Student: The target is an iron-sulfur flavoprotein from Candidatus Micrarchaeota, possibly just one domain: MRIIAISGSPRSGNCERLVKEAAEGARSEGAEVEIFLLRNLKFAGCCGRDQCYHDGICLVKDEVTPVLKKIQKCDGLIIASPNYFNNVSGLMKNFMDRTNPYCKDKKWKGKKAAIMVVGGATKRSAIRCSRTINDFLWIHGIELVGSRSFLAEGPRDAEQNKDYLKKARLLGKNLAMAKN

The starting binder is a nanobody, numbered sequentially along its chain: EVQLLESGGGLVQPGGSLRLSCAASGRTDDIEVYGWFRQAPGKGREFVATISVSRGRTYYGDSVKGRFTISRDNSKNTAYLQMNSLRAEDTAVYYCAASLDYDIRLSDASDFDYWGQGTQVTVSS

Computed backbone of the complex, before any changes:
Amino acid sequence: MRIIAISGSPRSGNCERLVKEAAEGARSEGAEVEIFLLRNLKFAGCCGRDQCYHDGICLVKDEVTPVLKKIQKCDGLIIASPNYFNNVSGLMKNFMDRTNPYCKDKKWKGKKAAIMVVGGATKRSAIRCSRTINDFLWIHGIELVGSRSFLAEGPRDAEQNKDYLKKARLLGKNLAMAKN
Amino acid sequence: EVQLLESGGGLVQPGGSLRLSCAASGRTDDIEVYGWFRQAPGKGREFVATISVSRGRTYYGDSVKGRFTISRDNSKNTAYLQMNSLRAEDTAVYYCAASLDYDIRLSDASDFDYWGQGTQVTVSS
Repeated sequence: MRIIAISGSPRSGNCERLVKEAAEGARSEGAEVEIFLLRNLKFAGCCGRDQCYHDGICLVKDEVTPVLKKIQKCDGLIIASPNYFNNVSGLMKNFMDRTNPYCKDKKWKGKKAAIMVVGGATKRSAIRCSRTINDFLWIHGIELVGSRSFLAEGPRDAEQNKDYLKKARLLGKNLAMAKN
Repeated sequence: EVQLLESGGGLVQPGGSLRLSCAASGRTDDIEVYGWFRQAPGKGREFVATISVSRGRTYYGDSVKGRFTISRDNSKNTAYLQMNSLRAEDTAVYYCAASLDYDIRLSDASDFDYWGQGTQVTVSS
């Protein structure tokens, strides 16, 4: 089973740490996991042209282009974002918009996914972000396996929270097992 | 906030059946999973069953699998636990729980955000 994990955090911190833990959980079940941190990729947002909807090809070529091709070949996704204003980060939103070439024909249908959202003052706020990601998955025809929200105030709170690490690891394990 | 109210507990003979209900009120649109847990005297809370709101996916504890059935009615914001073939060891306070997180194997009490006050089930001759 091949899994692509995407972190939309603009900085090193809780989101990246939890993604790494989920990746280890999936690997413990025999999955191959490749992690992409969007902050490390030089890529543009969608230019808003409609031609990719008709021909399935984005004219913008940058460092997200090969990531999208790898997702096309994968079985599962881990999507992680900080909760910014009850929504995903700007990096994650730009990434989502760049997936338009794959959407009309449901080229990602049948893939499985797990969601992680980090931050916010309340869990209710964080689930708004999770639901944005889930709507994105639904539009692509991707099956949600699990969705976890983590409340964090400091940049290292997840690393110091054994329960958060356990829950992230279990989420990754369950994603890998859903393929079996 | 979400409030959960259990009903349907009582005294039943071994081999009998009971049906528990859990009515949710308040911000019920936020609920992703309903769960049932139980606590026997002198023991910790034990996972019984969960059901997802959106697709009705279920997960059961080993001690109740095959005897208990969890269900839900989304139009009434209510979860149910049908308990059949009851045994003395099923005697416990049964708690309804709700989670704002989702996982196909959600079973840890720490994953649940809201709890009911519990209803007593006693299996005795």

How does it sit?

Tutor: These binders have never been made or assayed, so every structure and outcome here is a prediction. CDR3 runs along the target's strand around Ser147, pairing backbone to backbone, while its aspartates reach the target's Lys123, Arg148 and Lys167. CDR1 meets the target's helix carrying Arg124, Ile127 and Arg131, and CDR2 reaches its Glu143.

Student: What happens with Ser110Thr and Asp111Lys in CDR3? Ser110 grazes the target's Lys167, and Asp111 forms salt bridges with Arg148 and Lys167.

Tutor: This variant is strongly disfavored by the calculation, which finds no reliable pose. A lysine facing two positive side chains probably turns attraction into repulsion, though the threonine could contribute.

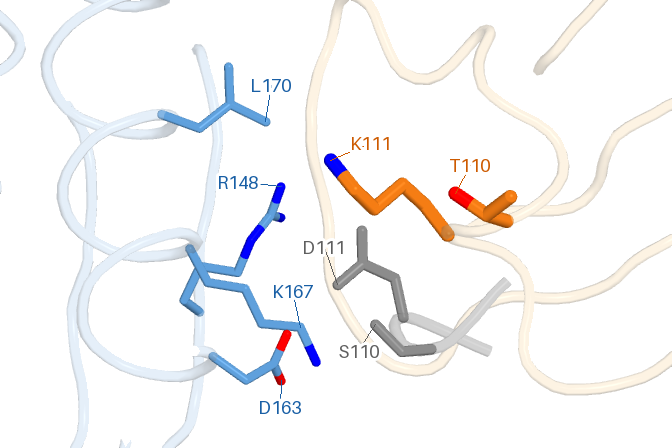
Asp111Lys and Ser110Thr near the target's Arg148 and Lys167, with old side chains gray, new ones orange and target residues blue. In every panel, a dashed line is a polar contact in that particular model; only those that persist from model to model count as bonds in the text.

Student: And Asp113Glu? That CDR3 aspartate rests against the target's Lys123 and pairs with its charge.

Tutor: The calculation is indifferent, so Asp113 stays. Glutamate loses the packing but keeps the salt bridge, suggesting that charge matters more than length here.

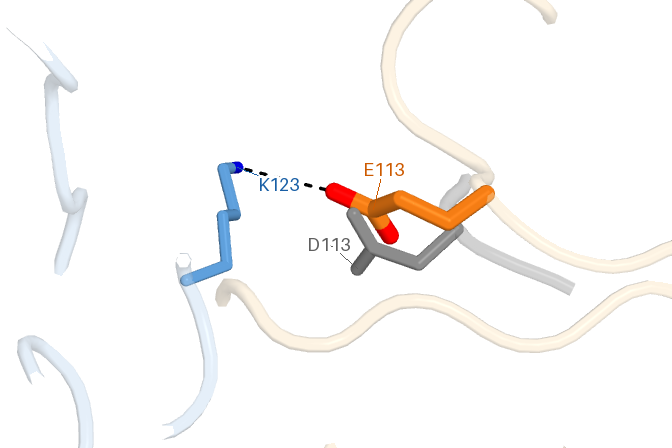
Asp113Glu beside the target's Lys123.

Student: What about Ile104Pro, Arg105Thr and Asp108Glu in CDR3? Ile104 packs against the target's Val145 and shares a backbone hydrogen bond with it, Arg105 leans on Asn174, and Asp108 has no lasting contact.

Tutor: The calculation favors this variant, making it the best design so far. Pro104 only brushes Val145, but Thr105 hydrogen-bonds to Asn174, which the binder's Asp103 releases, and the longer Glu108 forms a salt bridge with the target's Lys166. The binder's Asp101 also gains contacts with Ser147 and Ser149. Shedding a positive charge may suit this basic surface, but no mutation can be credited alone.

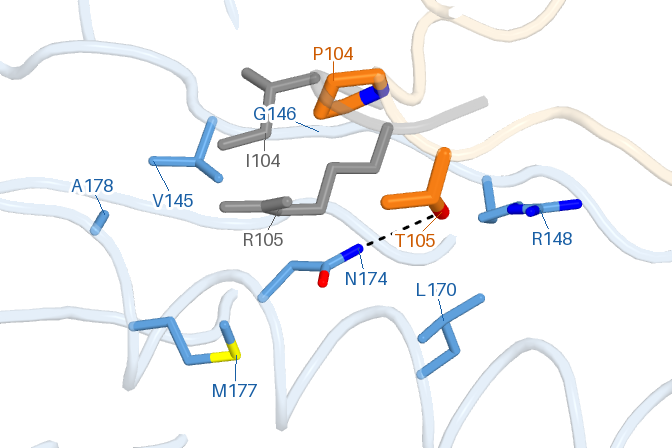
Arg105Thr and Ile104Pro near the target's Val145 and Asn174.

Student: From there, how do Tyr102Arg and Glu108Asn fare? Tyr102 lies over the target's Leu144, Val145 and Gly146 and pairs with the backbone of Ser147, while Glu108 holds Lys166.

Tutor: They are heavily disfavored, and the binder's placement becomes uncertain. Removing an aromatic ring and an acid while adding a positive charge could cost both packing and attraction.

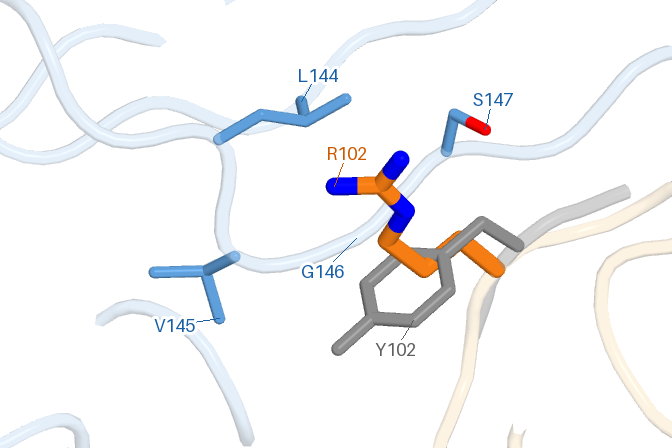
Tyr102Arg beside the target's Leu144, Val145, Gly146 and Ser147.

Student: Take Asp29Gln with Asp101Trp. In CDR1, Asp29 makes a backbone hydrogen bond to the target's Arg131. Asp101 forms a salt bridge with Lys123, nestles against Ser147, Arg148 and Ser149, and hydrogen-bonds to Ser149's side chain and backbone.

Tutor: The calculation disfavors the pair by a wide margin and settles on no dependable complex. Tryptophan seems a poor fit for that snug polar site, though two acids disappear together.

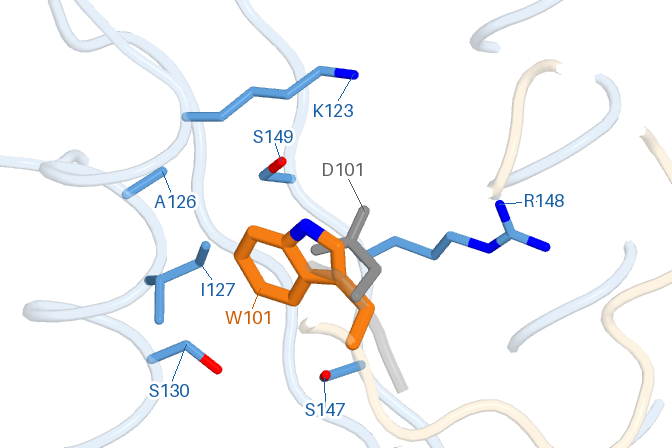
Asp101Trp among the target's Lys123, Ser147, Arg148 and Ser149.

Student: What does Asp101Thr do alone, at that same site between the target's Lys123 and Ser149?

Tutor: It is sharply disfavored, with no trustworthy pose. This single mutation shows that being small and polar is not enough. The site probably needs the carboxylate, which can pair with lysine and accept hydrogen bonds at once.

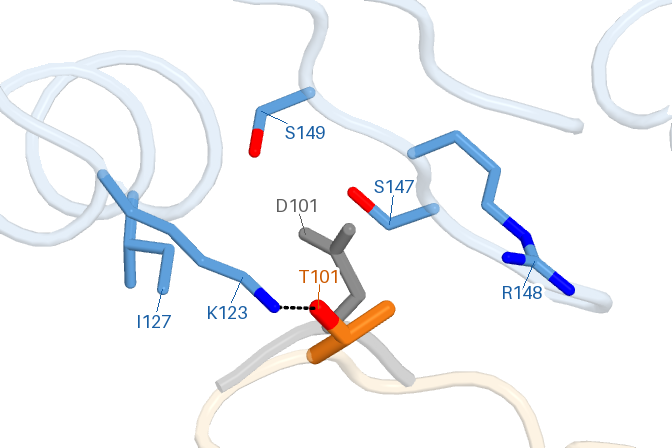
Asp101Thr near the target's Lys123 and Ser149.

Student: Consider Arg27Lys, Asp29Lys and Asp101Tyr. Arg27, in CDR1, lies against the target's Arg124 despite their like charges, and the aspartates hold Arg131 and the Lys123 site as before.

Tutor: This combination is also strongly disfavored, leaving the binding mode unresolved. Losing Asp101 could be sufficient, and a lysine near the target's Arg131 may add repulsion.

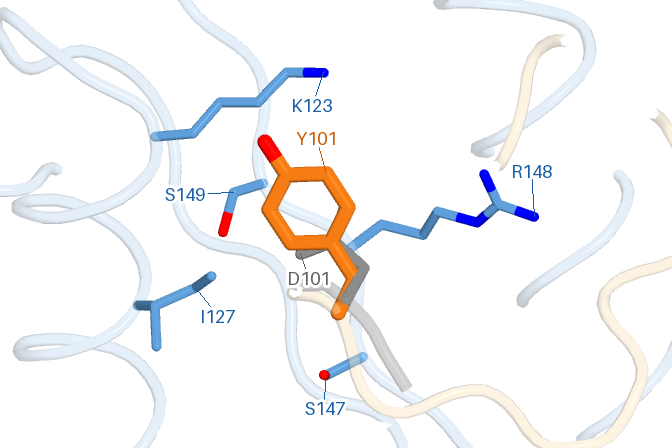
Asp101Tyr near the target's Lys123, Arg148 and Ser149.

Student: How about Leu106Met? That CDR3 leucine just skims the target's Arg148.

Tutor: It is favored by the calculation and joins the best design so far. Methionine touches Arg148 just as lightly, but the binder's Asp103 now packs against the target's Leu171, hydrogen-bonds to its backbone and regains its bond to Asn174. The flexible side chain may let the loop settle differently.

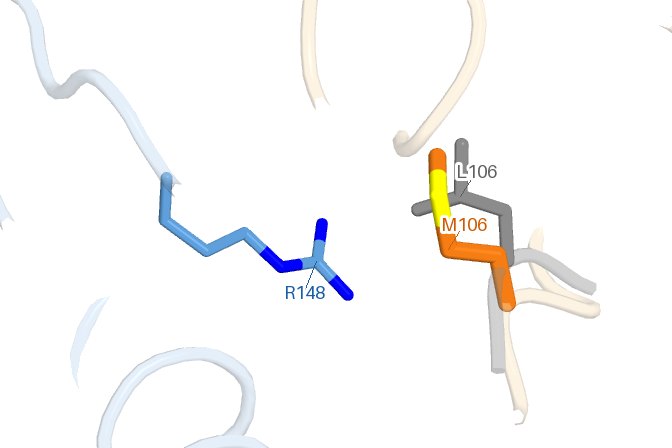
Leu106Met beside the target's Arg148.

Student: What of Asp30His, Leu100Gly and Tyr102Trp? Asp30 bridges the target's Arg124 and Arg131, both it and Leu100 touch Ile127, and Tyr102 pairs with Ser147's backbone.

Tutor: The calculation heavily disfavors them and cannot place the binder with confidence. Lost charge, lost hydrophobic packing and a bulkier ring are all plausible causes.

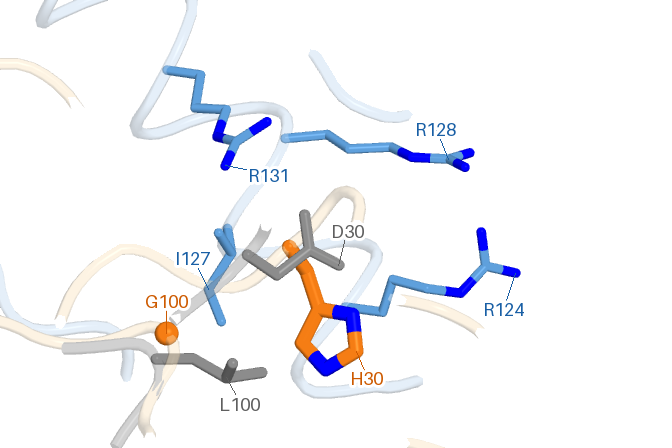
Asp30His and Leu100Gly near the target's Arg124, Ile127 and Arg131.

Student: And Pro104Tyr with Met106Leu? In the current model, Pro104 sits against the target's Val145 and Asn174, and Met106 grazes Arg148.

Tutor: That variant is disfavored. Tyr104 packs against Val145 and Ala178, and Leu106 still grazes Arg148, but the binder's Asp103 loses Leu171 and Asp101 loses its packing on Ser149. Undoing the methionine may explain part of this, so tyrosine cannot take all the blame.

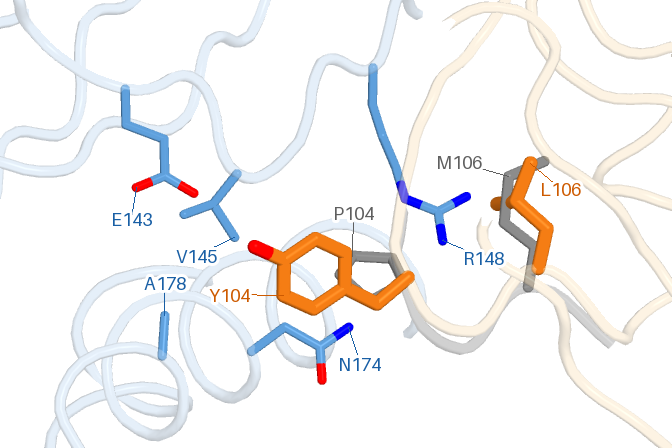
Pro104Tyr and Met106Leu near the target's Val145, Arg148, Asn174 and Ala178.

Student: What about Arg57Tyr and Ala109Ser? Arg57, in CDR2, forms a salt bridge with the target's Glu143, and Ala109, in CDR3, has no steady partner.

Tutor: They are neither favored nor disfavored, and are not kept. Tyr57 only brushes Glu143, and Ser109 finds no partner either. That salt bridge appears dispensable.

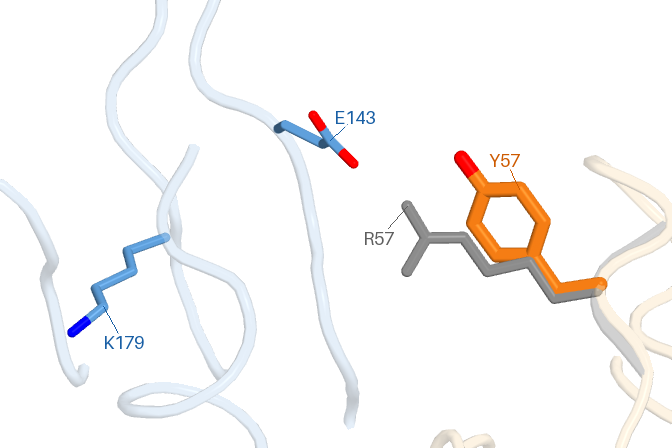
Arg57Tyr near the target's Glu143 and Lys179.

Student: Suppose Arg57Tyr, replacing that same partner of Glu143, comes with Ile31Leu. Ile31, in CDR1, makes no lasting target contact.

Tutor: The calculation favors this pairing, and both mutations carry forward. Tyr57 again grazes Glu143 and Leu31 has no steady contact, but the target's Arg124 gains a backbone hydrogen bond from the binder's Arg27 and packing from Leu100. Leu31 may adjust the neighboring loops, although it never appears alone and its own contacts explain nothing.

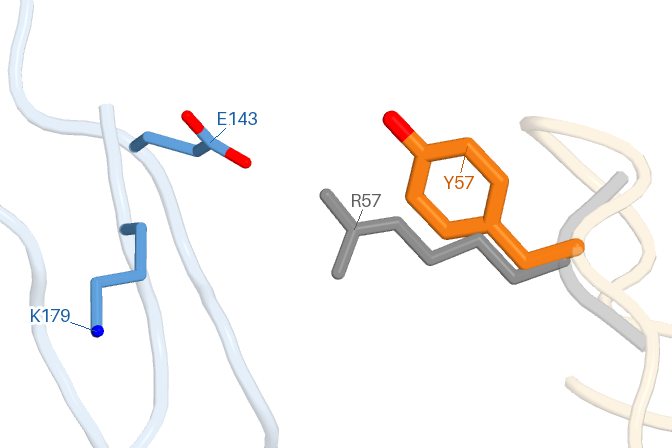
Arg57Tyr with the target's Glu143 and Lys179.

Student: How does Leu100Ile fare? This CDR3 leucine now packs against the target's Lys123, Arg124 and Ile127.

Tutor: It is disfavored by the calculation. Isoleucine keeps Lys123 and Ile127 but leaves Arg124, which also loses its salt bridges to the binder's Glu1 and Asp30 and its hydrogen bond to Arg27. Branching nearer the backbone probably fits this helix less well.

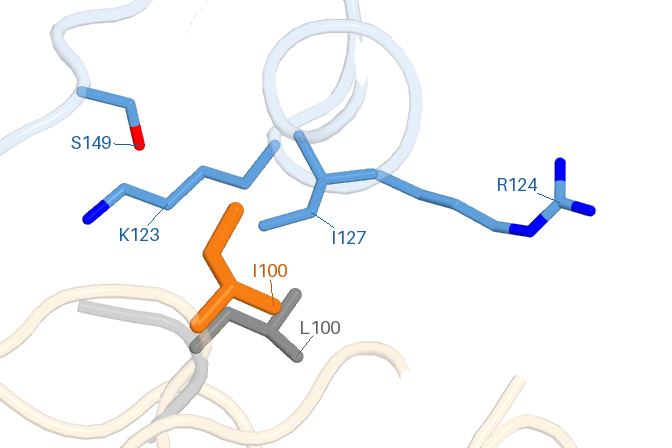
Leu100Ile against the target's Lys123, Arg124 and Ile127.

Student: Take Asp30Glu, Asp101Trp and Pro104Val. Asp30 pairs with the target's Arg124 and Arg131, Asp101 holds Lys123 and Ser149, and Pro104 meets Val145 and Asn174.

Tutor: The variant is strongly disfavored, and no convincing pose emerges. Like the earlier variants lacking Asp101, it gives up that carboxylate, so it says little about the other two mutations.

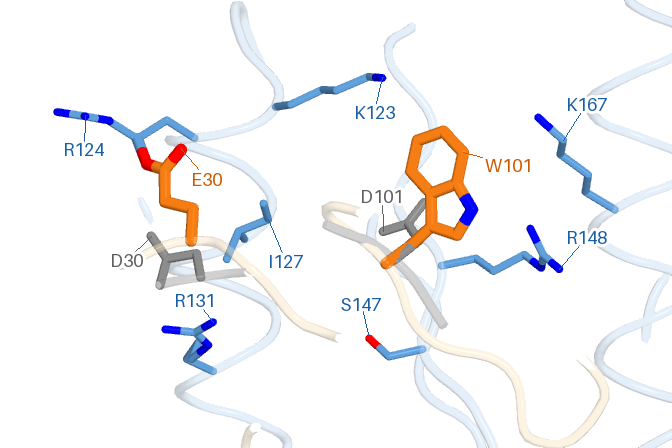
Asp101Trp and Asp30Glu near the target's Lys123, Arg124, Arg131 and Ser147.

Student: And Tyr102Lys with Thr105Pro? Tyr102 pairs with the backbone of the target's Ser147, and Thr105 hydrogen-bonds to Asn174.

Tutor: The calculation disfavors them greatly. Lys102 keeps the backbone pairing, but Pro105 has no steady contact, and the binder's Asp101 loses some of its hold on Ser147 and Ser149. Pro104 gains a backbone bond to Asn174, evidently without compensating. Added positive charge or consecutive prolines might unsettle the loop.

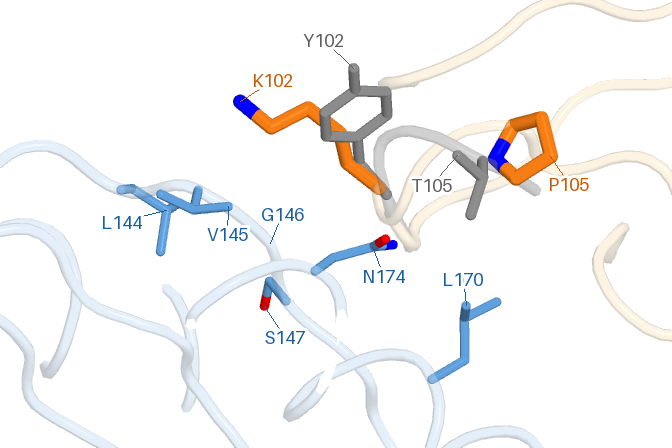
Tyr102Lys and Thr105Pro near the target's Val145, Ser147 and Asn174.

Student: What does Leu100Tyr do to the leucine's site against the target's Lys123, Arg124 and Ile127?

Tutor: It is disfavored by a large margin. Tyrosine packs only against Ile127, while the binder's Arg27 loses its bond to Arg124 and Asp113 its packing on Lys123. As with isoleucine, shape seems decisive, and extra bulk does not replace leucine's fit.

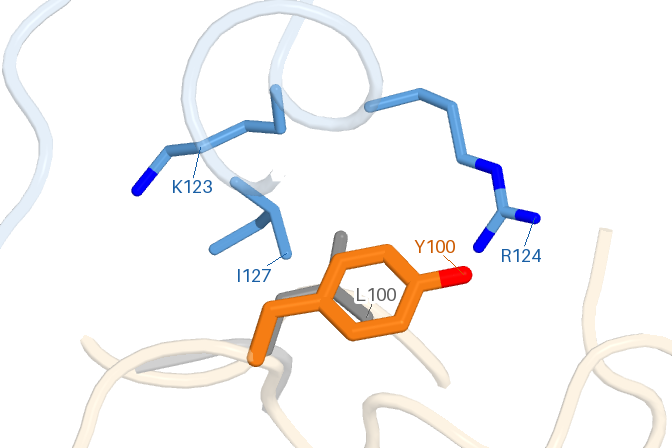
Leu100Tyr against the target's Lys123, Arg124 and Ile127.

Student: What about Pro104Val, Thr105Phe and Met106Phe? The old residues contact the target's Val145 and Asn174 and, lightly, Arg148.

Tutor: Together they are disfavored. Val104 restores the backbone bond to Val145, Phe105 packs against Asn174 and Phe106 against Arg148. However, Thr105's hydrogen bond is gone, and the binder's Asp103 loses both its Arg148 salt bridge and Leu171. The added packing apparently does not repay those losses.

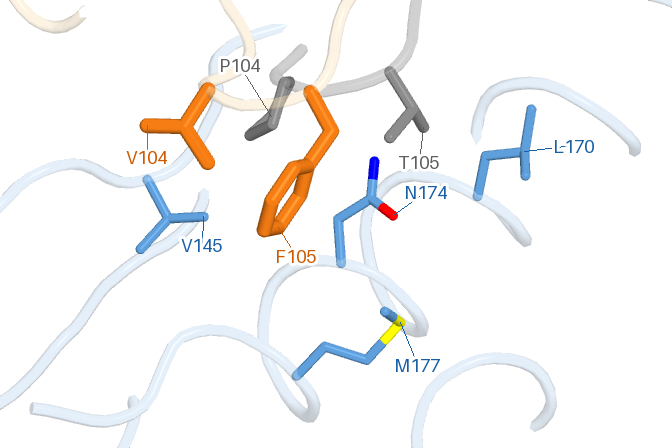
Thr105Phe and Pro104Val near the target's Val145, Leu170 and Asn174.

Student: Which design comes out best overall?

Tutor: The one carrying Ile31Leu, Arg57Tyr, Ile104Pro, Arg105Thr, Leu106Met and Asp108Glu, which has a confidently predicted interface and is strongly favored over the start: EVQLLESGGGLVQPGGSLRLSCAASGRTDDLEVYGWFRQAPGKGREFVATISVSRGYTYYGDSVKGRFTISRDNSKNTAYLQMNSLRAEDTAVYYCAASLDYDPTMSEASDFDYWGQGTQVTVSS

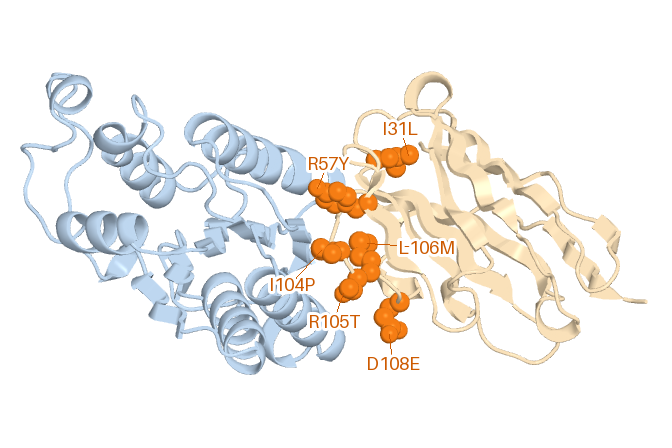
The final complex, with the target pale blue, the binder pale orange and side chains differing from the start as orange spheres.

Student: So what does this target want from a binder?

Tutor: The predictions favor acids facing its lysines and arginines. The clearest case is the binder's Asp101, between the target's Lys123 and Ser149. Around it, Asp30 meets Arg124 and Arg131, Asp103 and Asp111 meet Arg148, Glu108 meets Lys166, and either acid at binder position 113 serves Lys123.

They also favor leucine at binder position 100 against the target's helix, and methionine over leucine at 106. Tyr102 along the strand, Pro104 by Val145 and Thr105 at Asn174 belong to the preferred loop, though that evidence comes from combined mutations. Arginine at 57 appears optional.

The predictions argue against replacing Asp101 with a neutral residue or Leu100 with isoleucine or tyrosine. Less certainly, they discourage new positive charges in CDR3 and aromatic rings at 104 to 106, which accompany the loss of Asp103's contact with the target's Leu171.